# Mutating a minibinder against HypA

The target is the hydrogenase maturation factor HypA from Bacillales.

Target sequence: MHELSIAHSLVELAMEAAENSGIKQVKALYLKLGALSGVVKEALEFSFDVVVQGTPLEGAKLIIEDVPVKVFCPDCQEARILPEPFPMRCPVCGTKTGQVLAGREMELYALEGGEENARDGVESSNCRNSSECSEEK

Starting binder sequence: MEITVEIRDPDDNTVMIEIYLEFRDDDGDWWRLELTHRLNAAGLSREKRERIAERIAASLADNQRDLFFPQ

Folding the sequences together gives this model.
Amino acid sequence: MHELSIAHSLVELAMEAAENSGIKQVKALYLKLGALSGVVKEALEFSFDVVVQGTPLEGAKLIIEDVPVKVFCPDCQEARILPEPFPMRCPVCGTKTGQVLAGREMELYALEGGEENARDGVESSNCRNSSECSEEK
Amino acid sequence: MEITVEIRDPDDNTVMIEIYLEFRDDDGDWWRLELTHRLNAAGLSREKRERIAERIAASLADNQRDLFFPQ
């Protein structure tokens, strides 16, 4: 499942971003997901829930903002929201257009930290695969 | 269909994945679509950023191929 591989990559990115920001407990990840990505929202959400099991992100939610395809129709000279990602035709006049104004996004744009269990709970861990670890091994 | 992937590091915190889809539709018209994805990659080494970006790009390209050519 392609969504599983994407979810794994998102978790990897989020763990690094949380460490760099000092967030101990990630509560949510915020993702802008364009319809032209071809990614199925529910499949990605399911894959995310599977991938976070056994990681520091366990219990975190993936919050997805769907972005519909918006194109500029050169014949109408207007922006149009498409009912489906393809075919890329103006829904009013039928003109083919590849002038995409929105819908190609895939952006992990925010992490939310929770205060409920924000503690120094990993001080006994030697390394988190960070470059800040000393060469103890 | 031809898929071209370009990965850029505009700064130490961001990876941009540019996917170009080039194909001929059933009417014989050529399309070139640029799909640009921006990821926060703060703190990752260059090799790790490239590896993650390549994995995401491959999965996106496969999904996008199915979107435009569902057979």

Every structure and every change in binding described here comes from prediction, not from measurement.

## L39K/R51M

What does L39K/R51M do to the starting binder, whose strand residue L39 grazes target M106 and whose helix residue R51 forms a salt bridge with target E12?

Computed binding goes down, and the starting design stays. The variant cannot be placed reliably on the target. Methionine cannot keep the salt bridge, and lysine brings a charge toward a nonpolar patch, so either could be responsible.

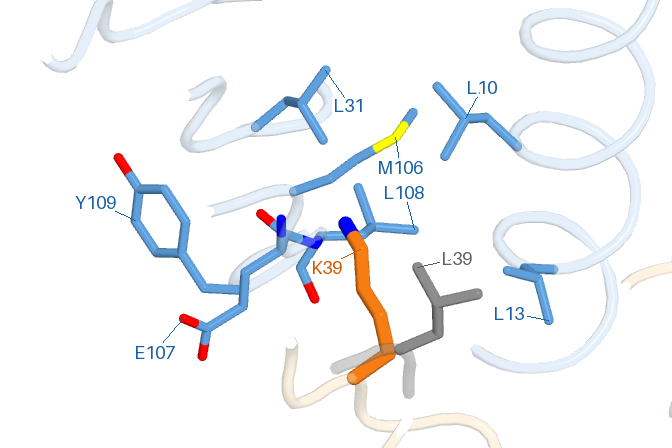
L39K laid onto the earlier pose near target L10, L13, M106 and L108, with the old side chain gray, the new one orange and target residues blue. Only one of the repeated predictions is pictured each time, with dashes for its possible hydrogen bonds; the discussion ignores those that don't recur across predictions.

## L35N/S59D

Binder L35, on the strand, rests against target L36, and binder S59, on the helix, against target I6. How does L35N/S59D fare?

Computed binding goes up, making this the best design so far. N35 still touches target L36 and adds a hydrogen bond to its backbone. D59 stays against target I6, packs against H2 and hydrogen-bonds to H2 and S5. Both seem to add polar bonds without sacrificing packing, though their contributions cannot be separated.

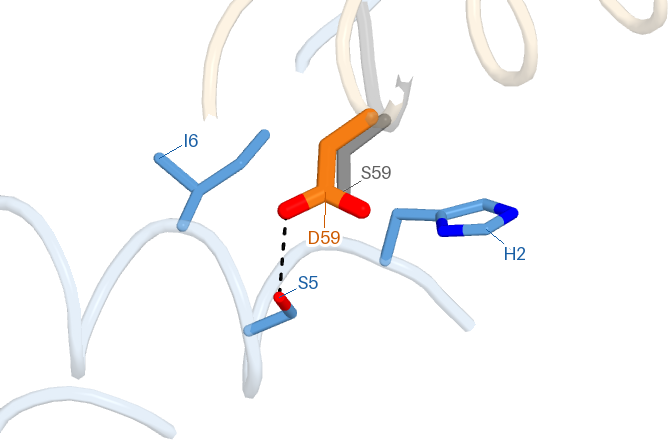
S59D beside target H2, S5 and I6.

## N40L

Farther along the strand, binder N40 only brushes target L108. What happens with N40L?

Computed binding goes up sharply, and the mutation is kept. L40 packs against target L108 and A110, and its backbone hydrogen-bonds to that of L108. Nearby, binder R38 gains a backbone bond to target M106 and a salt bridge with E105. Leucine probably suits this nonpolar surface and favors an extended backbone more than asparagine does, helping the binder's strand pair with the target's.

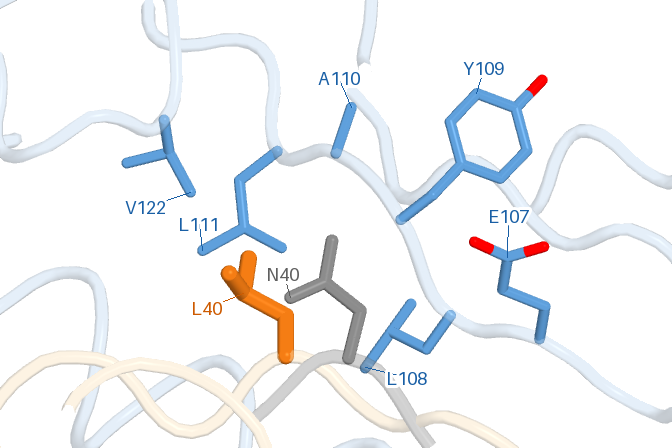
N40L alongside target E107, L108, Y109, A110 and L111.

## W31Y/A42I/D66R

In the binder, strand residue W31 lies against target M88, K96 and T97, loop residue A42 skims target A17 and N20, and helix residue D66 just reaches target M1. What comes of W31Y/A42I/D66R?

Computed binding goes up, and all three are carried forward. Y31 sits against target G98, I42 packs against target A17, and R66 remains at the fringe of target M1. Binder T36 gains backbone bonds to target R104 and M106, although binder R38 loses its salt bridge. The longer strand pairing and isoleucine's added nonpolar bulk may explain the gain, but no single mutation can be credited.

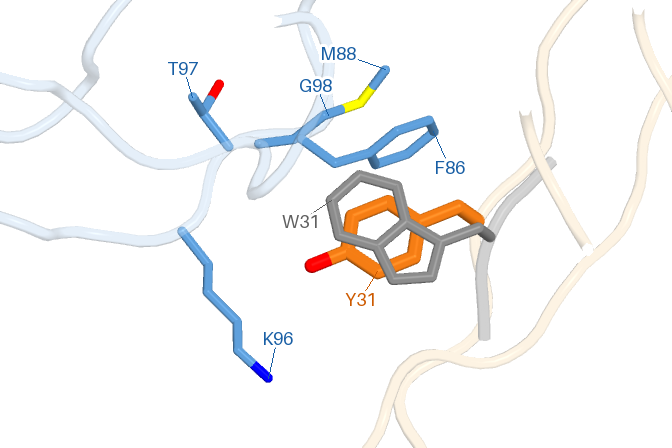
W31Y among target F86, M88, K96, T97 and G98.

## T14I

Binder T14, on a neighboring strand, has no lasting contact with the target. What is the effect of T14I?

Computed binding goes down steeply, so threonine stays. I14 has no lasting contact either. Among other shifts, binder F23 leaves target F86, and binder N35 and T36 lose their bonds to target L36 and R104, respectively. The effect appears indirect, and contacts at position 14 do not explain it.

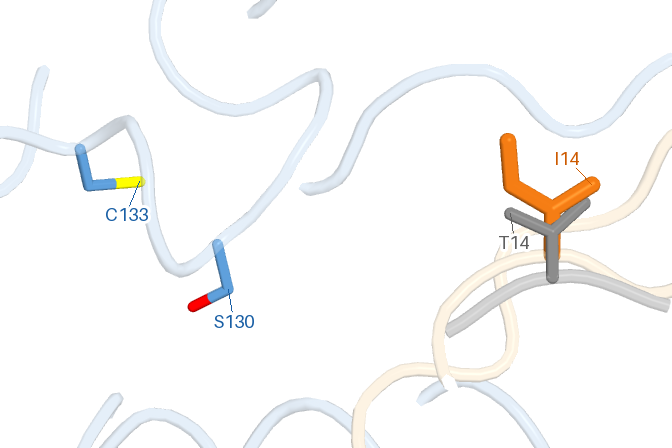
T14I with target S130 and C133.

## G43H/D59N

The backbone of binder loop residue G43 hydrogen-bonds to target N20, while binder D59 bonds to target H2 and S5. Where does G43H/D59N lead?

Computed binding goes far down, with no dependable model of the complex, and the pair is dropped. Histidine may resist a loop shape that glycine adopts easily, or the loss of aspartate's charge may weaken its hydrogen bonds.

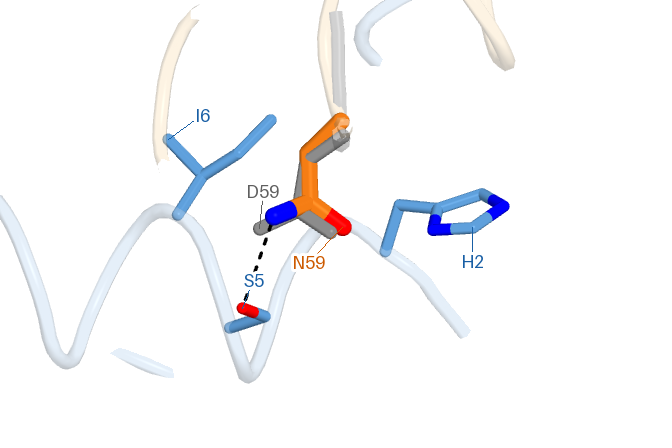
D59N near target H2, S5 and I6.

## D62E/Q64N

On the binder's helix, D62 hydrogen-bonds to target H2, and Q64 both packs against target S37 and bonds to its backbone. How does D62E/Q64N compare with the best design so far?

Computed binding goes down by a wide margin, and neither is kept. E62 touches target H2 without the hydrogen bond, while N64 keeps the bond to target S37 without the packing. Binder contacts with target F86 and R89 also disappear. Both mutations preserve the functional group, which suggests that side-chain length matters at one or both sites.

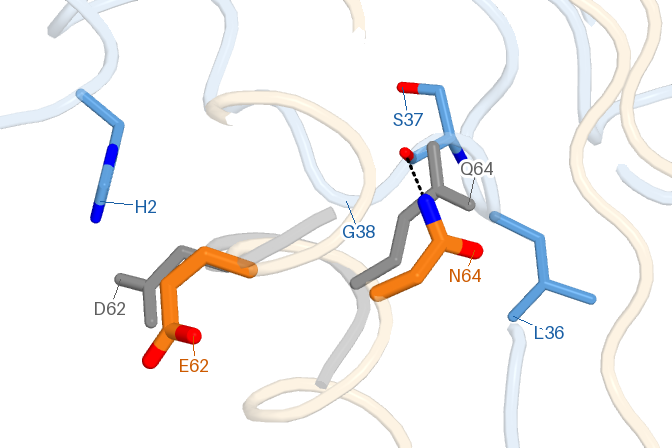
Q64N and D62E with target H2, L36, S37 and G38.

## L39F/I56L

Binder L39 now lies against target L13 and L108, and binder I56, on the helix, against target S9. What does L39F/I56L bring?

Computed binding goes up, and this becomes the best design so far. F39 reaches target L10 and M106 as well as L13 and L108, and L56 touches target I6 as well as S9. The aromatic ring plausibly fills more of the nonpolar groove between the target's helix and strand, though L56 may contribute too.

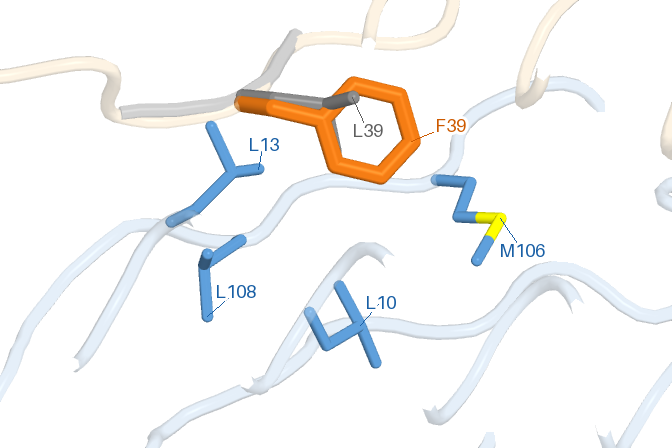
L39F among target L10, L13, M106 and L108.

## H37F/L67M

Binder strand residue H37 touches target M106, and binder L67, late in the helix, touches target L36, G38 and F86. What follows from H37F/L67M?

Computed binding stays about level, and the pair is not adopted. F37 adds contact with target S37 and M67 with target P85, but binder L60 slips off target M106 and binder Q64 loses its packing against S37. The gains and losses may cancel.

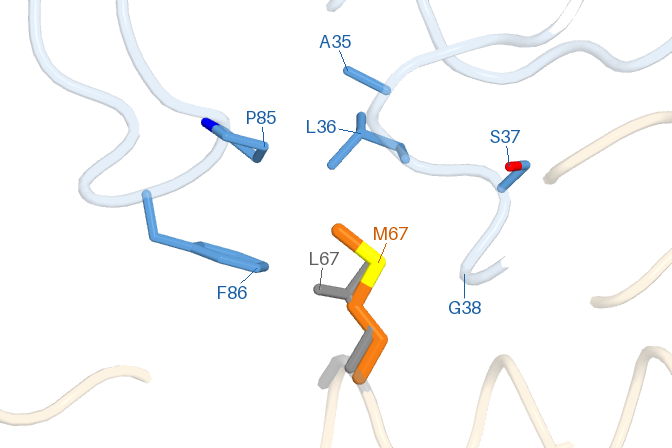
L67M near target L36, S37, G38, P85 and F86.

## L67M/F69M

What about L67M/F69M, which combines the same mutation beside target L36, G38 and F86 with one at binder F69, a loop residue lacking any stable target contact?

Computed binding is essentially unchanged, so the best design so far stands. M67 again reaches target P85, and M69 finds no partner. Methionine seems to be an even trade for leucine at position 67, as both are nonpolar and similar in size.

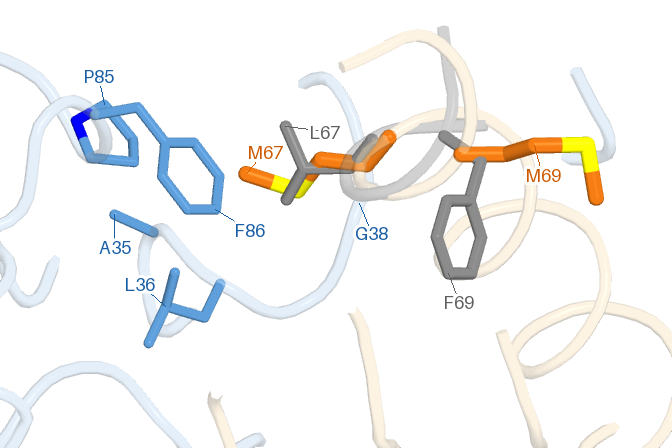
L67M and F69M with target L36, G38, P85 and F86.

## Q64N

Binder Q64 leans on target S37 and hydrogen-bonds to its backbone. What does Q64N do alone?

Computed binding goes down heavily, and glutamine is retained. N64 holds the bond but loses the packing. Binder N35 also loses its bond to target L36, and binder D27 its salt bridge with target R89. The shorter side chain may shift the binder in reaching its partner. This mutation could by itself account for the fall with D62E/Q64N.

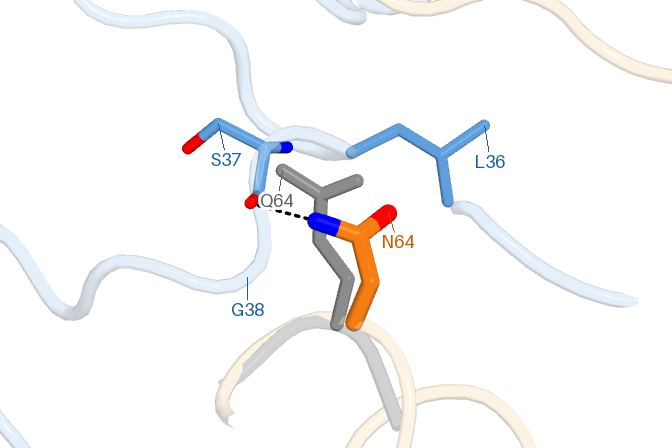
Q64N beside target L36, S37 and G38.

## T14I with F39 and L56 in place

Binder T14 still makes no persistent target contact. How does T14I behave in the best design so far?

Computed binding goes down, less steeply than before, and the mutation is again left out. I14 does not engage the target. Binder L60 loses target M106, but that also happens in designs with level computed binding, so the cause remains unclear.

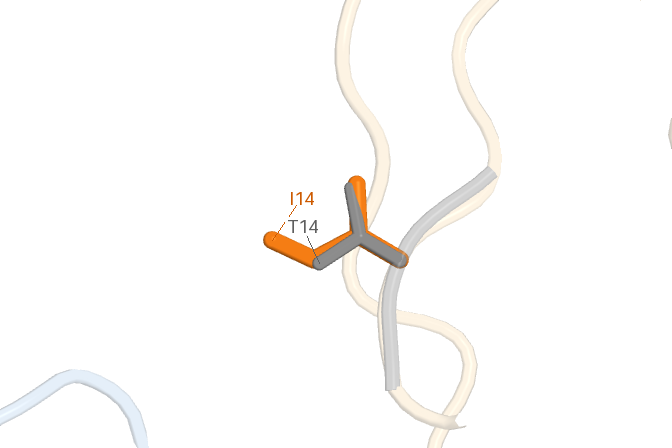
T14I, with no target residue near enough to draw.

## Q64V

And if Q64V puts valine where binder Q64 packs against and bonds to target S37?

Computed binding goes down, so Q64 remains. Valine keeps the packing, but its side chain cannot form a hydrogen bond, and binder T36 loses its backbone bond to target R104. Asparagine keeps only the bond and valine only the packing, so glutamine is probably favored because it supplies both.

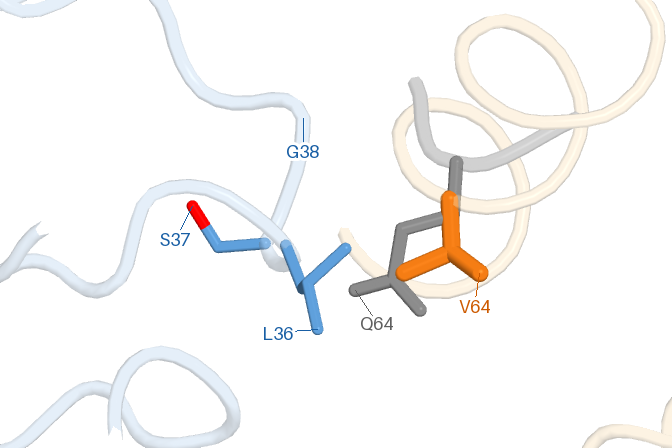
Q64V beside target L36, S37 and G38.

## R55T/L56S/N63T

Along the binder's helix, R55 bonds to target S9 and pairs with E12, L56 covers target I6 and S9, and N63 touches target H2 and G38, bonding to the latter's backbone. What does R55T/L56S/N63T change?

Computed binding goes down, and the set is discarded. T55 and S56 hardly reach the target's helix, whereas T63 adds contact with target V39 and moves its hydrogen bond to the backbone of S37. The lost salt bridge and packing are likely costs, although no mutation is tested alone.

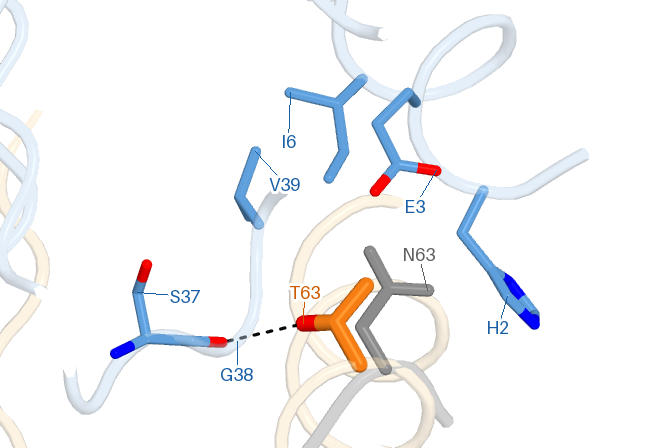
N63T with target H2, E3, I6, S37, G38 and V39.

## L44V/L67M/F68Y

Binder loop residue L44 contacts target L13 and E16, while binder L67 and F68 share target L36 and F86, with L67 also touching G38. How does L44V/L67M/F68Y turn out?

Computed binding holds roughly steady, and none is carried forward. The shorter V44 loses target L13, M67 trades target F86 for P85, and Y68 replaces packing against target L36 with a hydrogen bond to its backbone. The new bond may offset the lost packing.

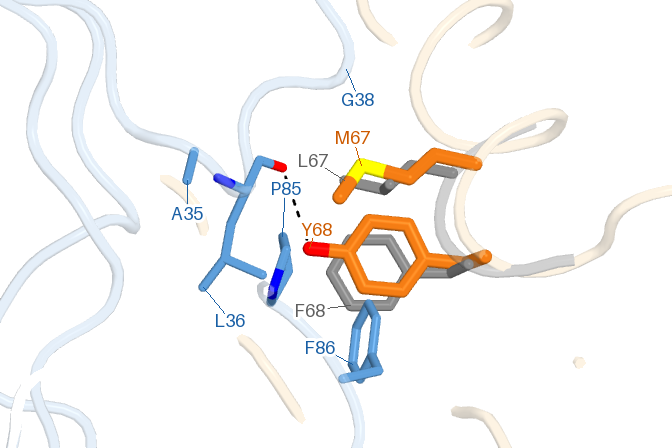
L67M and F68Y near target L36, G38, P85 and F86.

## L40R/D59L/Q64V

Binder L40 pairs with the backbone of target L108 and lies against Y109 and A110. Binder D59 bonds to target H2 and S5, and binder Q64 to target S37. What results from L40R/D59L/Q64V?

Computed binding goes down greatly, no trustworthy placement emerges, and the design is set aside. Q64V is already unfavorable alone. Putting a charge at position 40 and removing the hydrogen-bonding group at 59 may add to the loss.

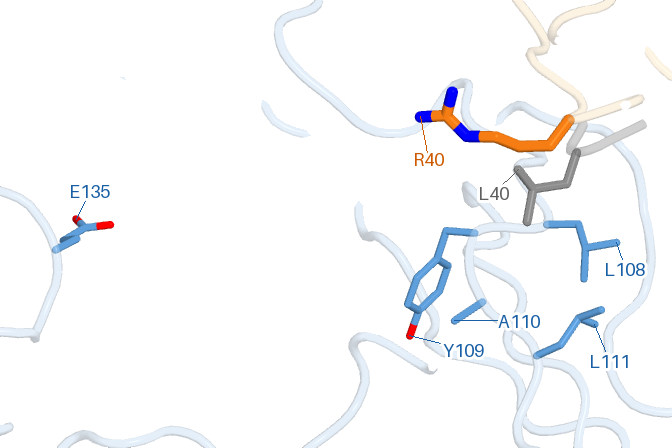
L40R near target L108, Y109, A110, L111 and E135.

## R38H/F39N/L60D

Binder R38 makes backbone bonds to target M106 and L108 and touches E107, binder F39 fills the groove by target L10 and L13, and binder helix residue L60 meets target M106. What is the outcome of R38H/F39N/L60D?

Computed binding goes down sharply, and the mutations are not kept. The complex is too uncertain to read contacts from. Polar N39 and charged D60 would both face nonpolar surface, where burying them is probably costly, while the role of H38 is unknown.

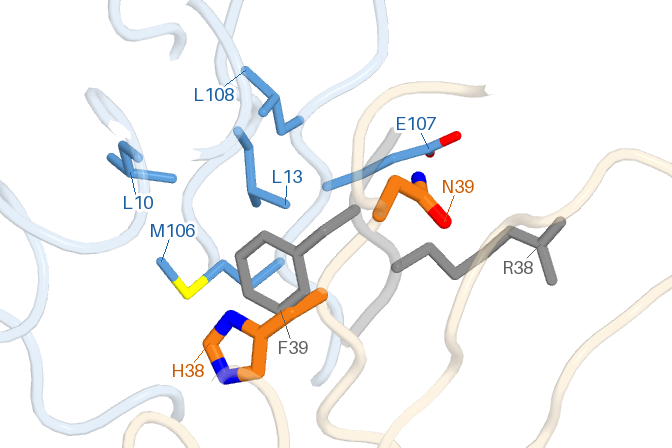
F39N and R38H laid onto the earlier pose near target L10, L13, M106, E107 and L108.

## E50R

Binder E50 sits on the helix without a regular target partner. What does reversing its charge with E50R do?

Computed binding barely moves, and E50 stays. R50 finds no partner either, which suggests that charge here matters little to the interface.

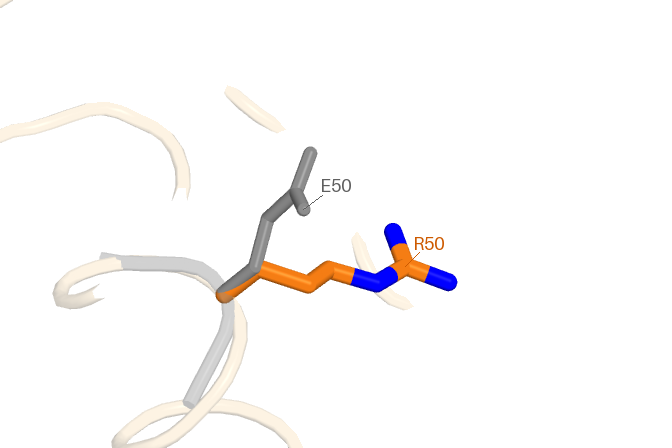
E50R, with no target residue near enough to draw.

## What HypA wants from a binder

The best design overall is the one produced by L39F/I56L. It carries W31Y/L35N/L39F/N40L/A42I/I56L/S59D/D66R, its interface is confidently modelled, and its computed binding is far above that of the start.

Final sequence: MEITVEIRDPDDNTVMIEIYLEFRDDDGDWYRLENTHRFLAIGLSREKRERIAERLAADLADNQRRLFFPQ

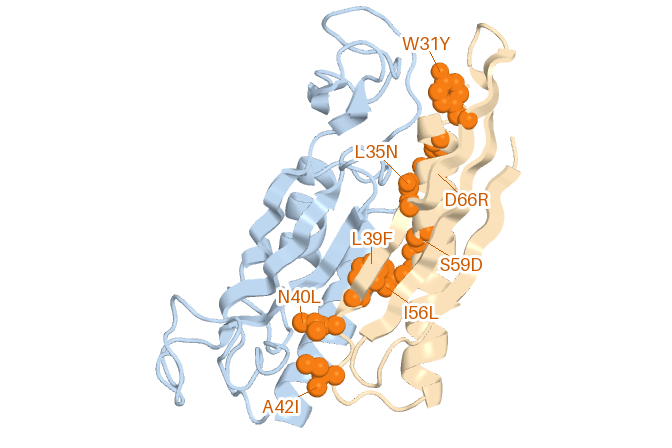
The whole final complex, with the target pale blue, the binder pale orange and side chains that differ from the start as orange spheres.

The predictions favor a binder strand that pairs, through the backbones of positions 36, 38 and 40, with target R104, M106 and L108. Leucine at binder position 40 gives the clearest gain from a single mutation. A large nonpolar side chain at 39 appears to suit the groove formed by target L10, L13, M106 and L108, with binder I42, I52, L56 and L60 extending the nonpolar contact.

On the binder's helix, the predictions favor polar side chains with suitable reach: aspartate at 59 for target H2 and S5, and especially glutamine at 64 for target S37. The best design also retains complementary charges, with binder K48, R51 and R55 facing target E16 and E12, and binder D25, D27 and D29 facing target K96 and R89, although these aspartates are never varied. Binder position 67 accepts leucine or methionine, and position 50 either charge.

The predictions disfavor shortening binder Q64 and replacing binder T14 with isoleucine. They also disfavor designs that put polar or charged side chains at binder positions 39, 40, 56 or 60, remove the arginines facing target E12, or replace binder G43 or D59, though most of that evidence comes from combined mutations.